The target is the bacterial addiction module toxin RelE.

Target sequence: MSKPAPVSVIETPEFLAATRRMMTDEERGLLVDYLAYNPVAGDLIPGTGGVRKLRWGLDGRGKRGGARVVYFYHSEAMPLFALTVYAKSERADLSQADRNDFRRLTAMLADAYTKGSKR

Starting minibinder sequence: SEEDELRALLARFRVRVVAGGRTASYRVVLFRRRDGSYLAIAIDENGRERIFEFPADMSPLEAIFEMIEELRRLLQ

Modelled complex:
């Protein structure tokens, strides 16, 4: 009865490219559905202006382990942006340049949304 | 044709749109036309195309957000 409404999700070109290397379209659909209903489940990444990282298990993958899903969520009135995904085995944390790029991106997205929503 | 007036592909992405307890997924292509306006084509899972135009004084991000709002209306 009191279930929250899911949010809209934009799957960016980088997210689509990265998921294509790691999962089936069906698995991607499940991930996107999870994000839509659980937009604050991921941990905030410092220095990015609101980008989050979520650990995601890949069913039926055996030794692949989990994925790290990187996304931006500002508020329920704005679409969630699925930005990229990488495998646990890659183990690379986001570089400082990546974090700076994300900070610029999130600032642009929030600003564009604020201008559109004021009237 | 209208395709002959397109200037550049600006973005290609997917969006899962939610409104009124319904969801729909679209593949989206966004073009800038020669006059600076935008053409957005959203293709649903059944291959049905929806075409949107936006004025040149919007940013690409504003056009994307406006398209999503129009798609949300269509779900109602």
């Amino acid at each position: 009865m009191s279930k929250p409404a899911p949010v809209s999700v934009i799957e960016t070109p980088e997210f689509l490219a990265a998921t294509r290397r790691m999962m089936t379209d069906e698995e991607r659909g499940l991930l996107v559905d999870y994000l839509a209903y659980n937009p604050v489940a991921g941990d905030l990444i410092p220095g990015t202006g609101g980008v989050r990282k979520l650990r995601w298990g890949l069913d039926g993958r055996g030794k692949r382990g989990g994925a790290r899903v990187v996304y931006f969520y500002h508020s329920e009135a704005m679409p969630l942006f699925a930005l990229t995904v990488y495998a646990k085995s890659e183990r690379a944390d986001l570089s400082q340049a990546d974090r700076n790029d994300f900070r610029r991106l999130t600032a642009m997205l929030a600003d564009a949304y604020t201008k559109g929503s004021k009237r | 044709s209208e395709e002959d007036e397109l200037r550049a592909l600006l973005a290609r992405f997917r969006v899962r749109v939610v409104a009124g307890g319904r969801t729909a997924s679209y593949r989206v292509v966004l073009f800038r036309r020669r006059d600076g306006s935008y053409l957005a084509i959203a293709i649903d899972e059944n291959g049905r195309e929806r075409i949107f135009e936006f004025p040149a004084d919007m940013s690409p991000l504003e056009a994307i957000f406006e398209m999503i709002e129009e798609l949300r209306r269509l779900l109602q």

All structures and binding changes described here are computational predictions, not measurements.

## Trial 1: F13W

When F13W is introduced, the predicted complex with the target is weaker. Phe13, on the binder's first strand, rests against target Ile10. Tryptophan keeps that contact and also reaches target Thr12 and Pro13, so the contacts do not explain the loss. The starting design remains the current lead.

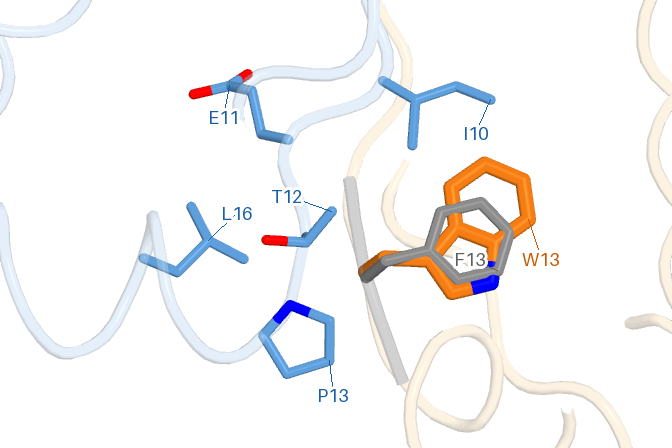
F13W near target Ile10, Thr12 and Pro13, with the old side chain gray, the new one orange and target residues blue. Here and below, any dashes link polar atoms that lie close in one sampled model; a bond that most other predictions lack is treated as absent in the text.

## Trial 2: F65Q

Consider F65Q, which is predicted to worsen binding sharply. Phe65, on the binder's first helix, sits among target Pro79, Phe81, Ala112 and Tyr113. With glutamine, the binder cannot be placed reliably. A polar amide is probably a poor substitute for a ring in this hydrophobic patch, and Phe65 stays.

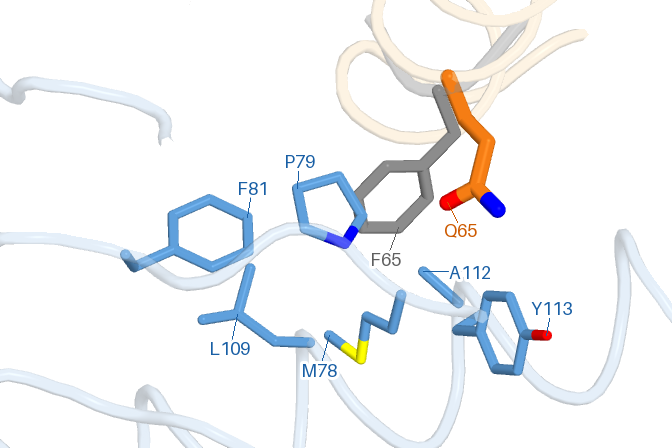
F65Q laid onto the earlier design's pose, near target Pro79, Phe81, Ala112 and Tyr113.

## Trial 3: V18K

The modelled effect of V18K is reduced target engagement. Val18, on the binder's first strand, contacts target Pro6 and Val7 and makes a backbone hydrogen bond to Ser8. Lysine trades Val7 for target Ala36 and a salt bridge with Asp33. The charge pair may not repay the cost of shielding lysine from water, and the mutation is dropped.

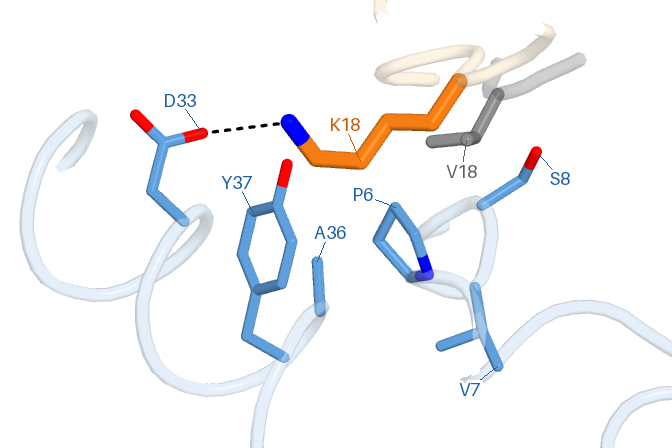
V18K near target Pro6, Val7, Ser8, Asp33 and Ala36.

## Trial 4: V17W

In the presence of V17W, predicted binding appears greatly diminished. Binder Val17 only grazes target Ser8, yet the variant has no dependable bound arrangement. Tryptophan's bulk may disturb the strand or its fit against the target, so Val17 is retained.

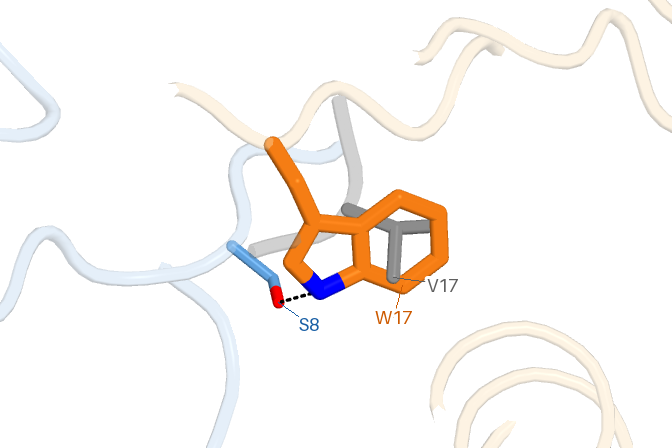
V17W near target Ser8.

## Trial 5: M58Y

When M58Y is introduced, the modelled complex is much tighter. Met58, in a binder loop, has no lasting contact with the target, whereas tyrosine lies against target Arg119. Aromatic rings pair well with arginine's flat, charged group, which may account for the gain. This variant becomes the current lead.

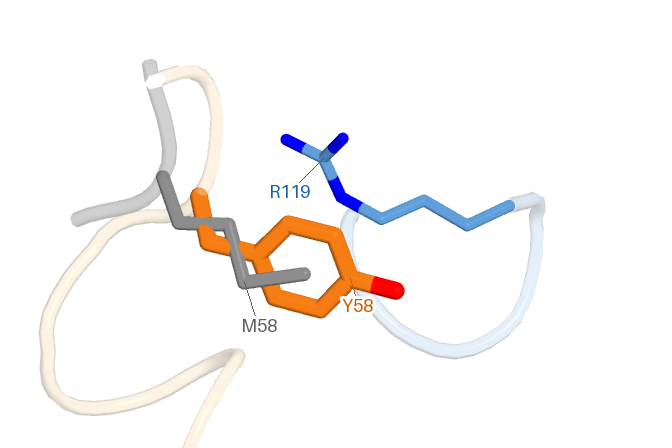
M58Y near target Arg119.

## Trial 6: I64N

Consider I64N, which is expected to weaken binding substantially. Either residue at this binder helix position only brushes target Ile10. Elsewhere, binder Ile68 loses target Pro79, while binder Glu2 and Leu9 pick up target Met108 and Thr12, respectively. These shifts suggest that Ile64, which is kept, supports the binder's own hydrophobic packing.

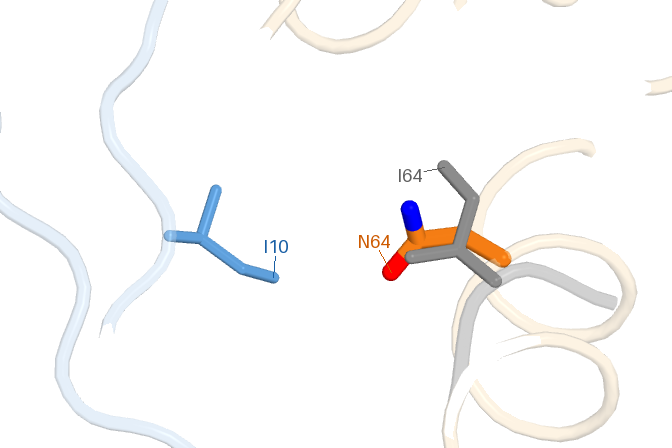
I64N near target Ile10.

## Trial 7: F65N

The computed effect of F65N is a large drop in engagement relative to the current lead. Asparagine only skims target Ala77, Met78 and Pro79, and binder Tyr58 loses target Arg119. Like glutamine, it seems too small and polar to fill the patch that phenylalanine occupies, and it is not carried forward.

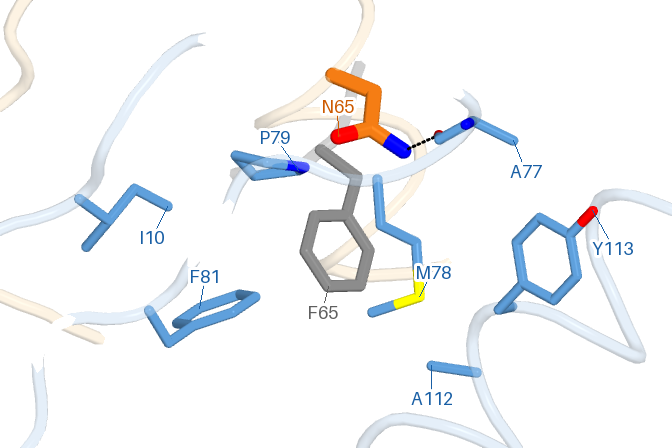
F65N near target Ala77, Met78, Pro79, Phe81 and Tyr113.

## Trial 8: L61F/I68V

In the presence of L61F/I68V, predicted binding appears enhanced. On the binder helix, Leu61 contacts target Leu109 and Ala112, while Phe61 keeps only Leu109. Val68 loosens the contacts Ile68 makes with target Ile10 and Pro79. Meanwhile, binder Phe13 gains target Thr12 and binder Phe65 gains target Met78. The hydrophobic face may settle more comfortably, though neither mutation can be credited alone. Both enter the current lead.

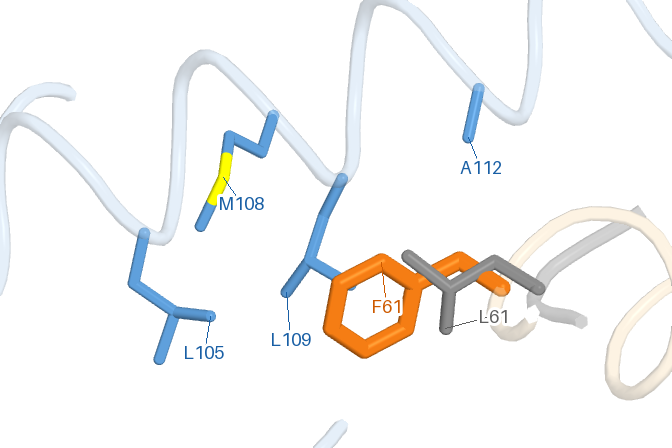
L61F near target Leu105, Met108, Leu109 and Ala112.

## Trial 9: V15H

When V15H is introduced, the predicted complex is far weaker. Binder Val15 lies against target Ile10, but histidine hydrogen-bonds to target Ser8 instead. Binder Arg14 also loses its salt bridge with target Glu11, and binder Val18 loses target Val7 and Ser8. The larger, polar ring seems to unseat the strand, so Val15 stays.

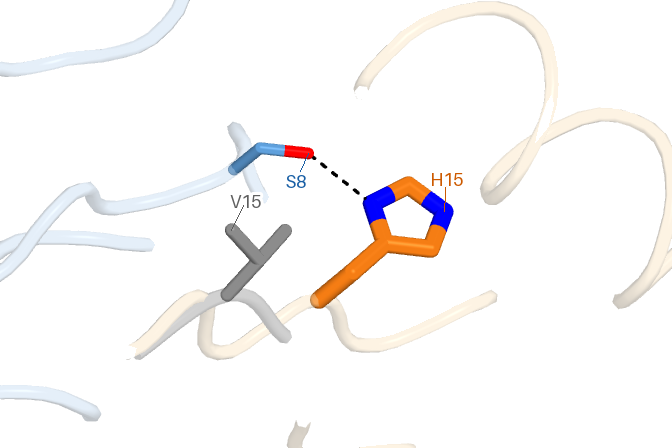
V15H near target Ser8, with the old binder laid onto the new pose.

## Trial 10: V15G

Consider V15G, which greatly worsens computed binding. Glycine leaves no side chain to meet target Ile10, and no trustworthy complex emerges. Together with the histidine result, this suggests that the retained valine supplies both a compact hydrophobic contact and a preference for strand geometry.

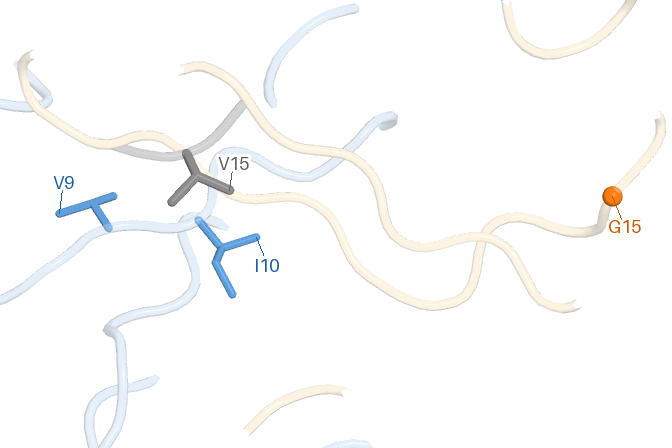
V15G laid onto the earlier design's pose, near target Val9 and Ile10.

## Trial 11: R14P

The predicted effect of R14P is sharply reduced engagement. Binder Arg14 contacts target Glu11 and Leu16, forming a backbone hydrogen bond and a salt bridge with Glu11. Proline keeps all but the salt bridge and removes a like-charge approach to target Arg28, while binder Phe13 loses target Thr12. The missing charge pair and proline's poor fit in strands may both contribute. Arg14 is kept.

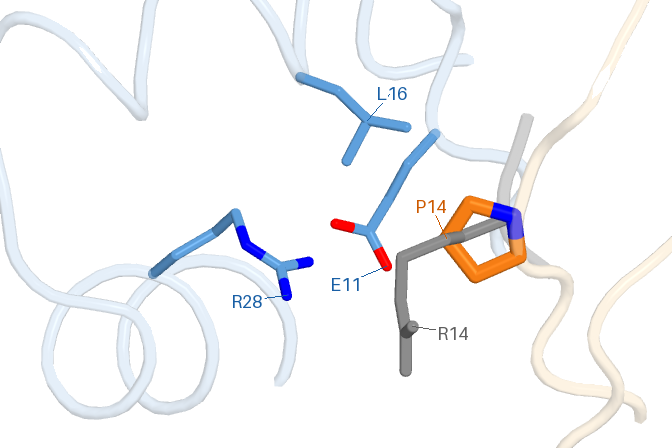
R14P near target Glu11, Leu16 and Arg28.

## Trial 12: F65Y

In the presence of F65Y, modelled binding appears severely diminished. In the current lead, Phe65 contacts target Met78, Pro79, Phe81, Leu109, Ala112 and Tyr113. Tyrosine meets only target Tyr113 and Gly116, and binder Arg16 loses target Val32. The pocket apparently cannot accommodate even an added hydroxyl, so phenylalanine stays.

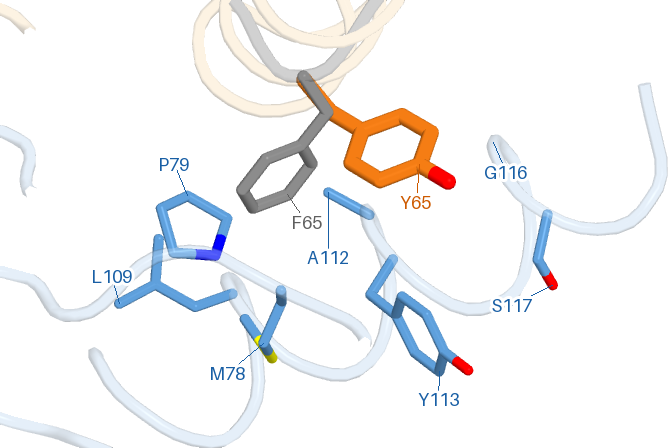
F65Y near target Met78, Pro79, Tyr113 and Gly116.

## Trial 13: F61R

When F61R is introduced, the complex is expected to be much weaker. Binder Phe61 leans on target Leu109, whereas arginine leaves the binder's placement uncertain. Pressing a charge against this nonpolar stretch of target helix is probably costly. The current lead is unchanged.

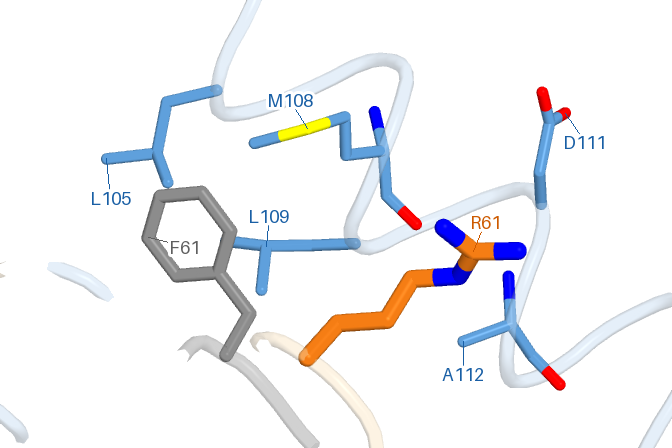
F61R near target Leu105, Met108, Leu109 and Ala112.

## Trial 14: V18F

Consider V18F, which is predicted to improve binding. Phenylalanine preserves the contacts with target Pro6, Val7 and Ser8 and adds Ala36. Binder Val68 also gains firmer contact with target Pro79, while binder Phe13 loses target Thr12. Unlike lysine, the ring reaches Ala36 without bringing a charge or giving up Val7, which may explain the difference. V18F joins the current lead.

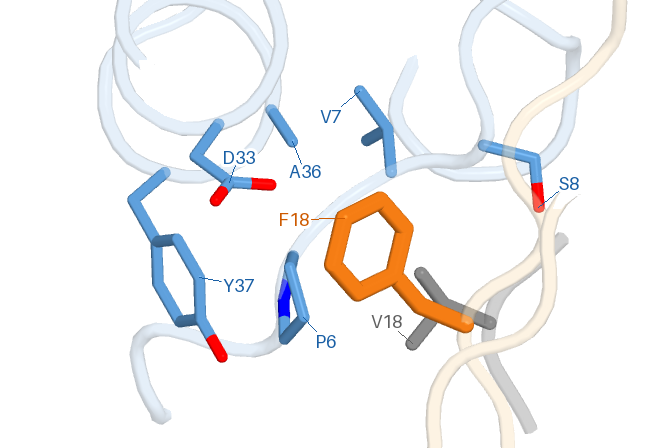
V18F near target Pro6, Val7, Ser8 and Ala36.

## Trial 15: R16F/D57T

The modelled effect of R16F/D57T is a large reduction in engagement. Binder Phe16 keeps the backbone bond to target Val9 and the contact with Val32, and adds packing against Val9 and Ala36, but loses arginine's salt bridge with Asp33. In the binder loop, Thr57 gives up aspartate's salt bridge and backbone hydrogen bond to target Arg119. Binder Phe18 also trades target Val7, Ser8 and Ala36 for Ala5. The lost charge pairs are plausible causes, but the mutations cannot be judged separately. Neither is kept.

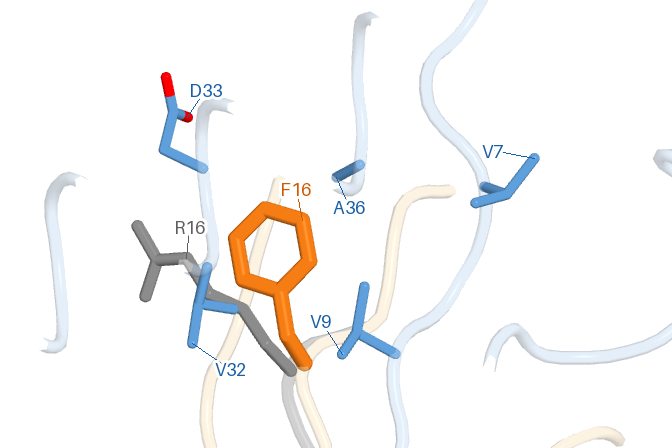
R16F near target Val9, Val32, Asp33 and Ala36.

## Trial 16: R72K

In the presence of R72K, predicted binding appears essentially unaffected. Both side chains are positively charged and make only glancing contact with target Ser8 from the binder helix, so the swap probably changes little. The current lead keeps Arg72.

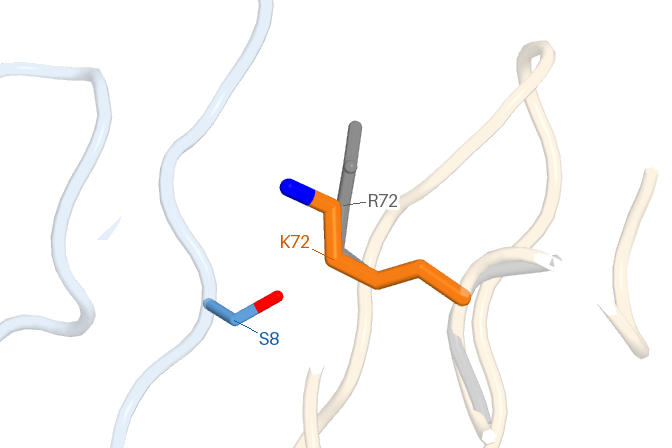
R72K near target Ser8.

## The resulting design

The best design overall carries V18F/M58Y/L61F/I68V and is predicted to bind far better than the starting design, with a confidently modelled interface.

Final sequence: SEEDELRALLARFRVRVFAGGRTASYRVVLFRRRDGSYLAIAIDENGRERIFEFPADYSPFEAIFEMVEELRRLLQ

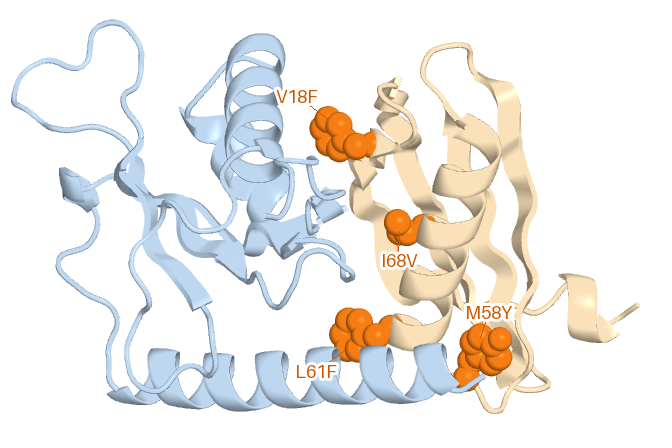
The whole final complex, with the target pale blue, the binder pale orange and side chains that differ from the start as orange spheres.

## What RelE wants from a binder

The predictions favor a binder strand whose positions 14 and 16 pair, backbone to backbone, with target Glu11 and Val9. Along that strand, they favor Phe13 and a compact Val15 against target Ile10, and a nonpolar ring at 18 reaching target Pro6, Val7 and Ala36.

On the binder helix, they favor Phe65 in the pocket around target Pro79, Phe81 and Tyr113, flanked by hydrophobic residues at 61 and 68. In the loop, Tyr58 beside target Arg119 gives the largest predicted gain. Salt bridges from binder Arg16 to target Asp33, and from binder Asp57 and Glu62 to target Arg119, complete the modelled interface, although no trial isolates them.

The predictions argue against polar replacements at binder positions 61, 64 and 65, including tyrosine at 65. On the strand, they disfavor tryptophan at 13 or 17, proline at 14, glycine or histidine at 15, and lysine at 18.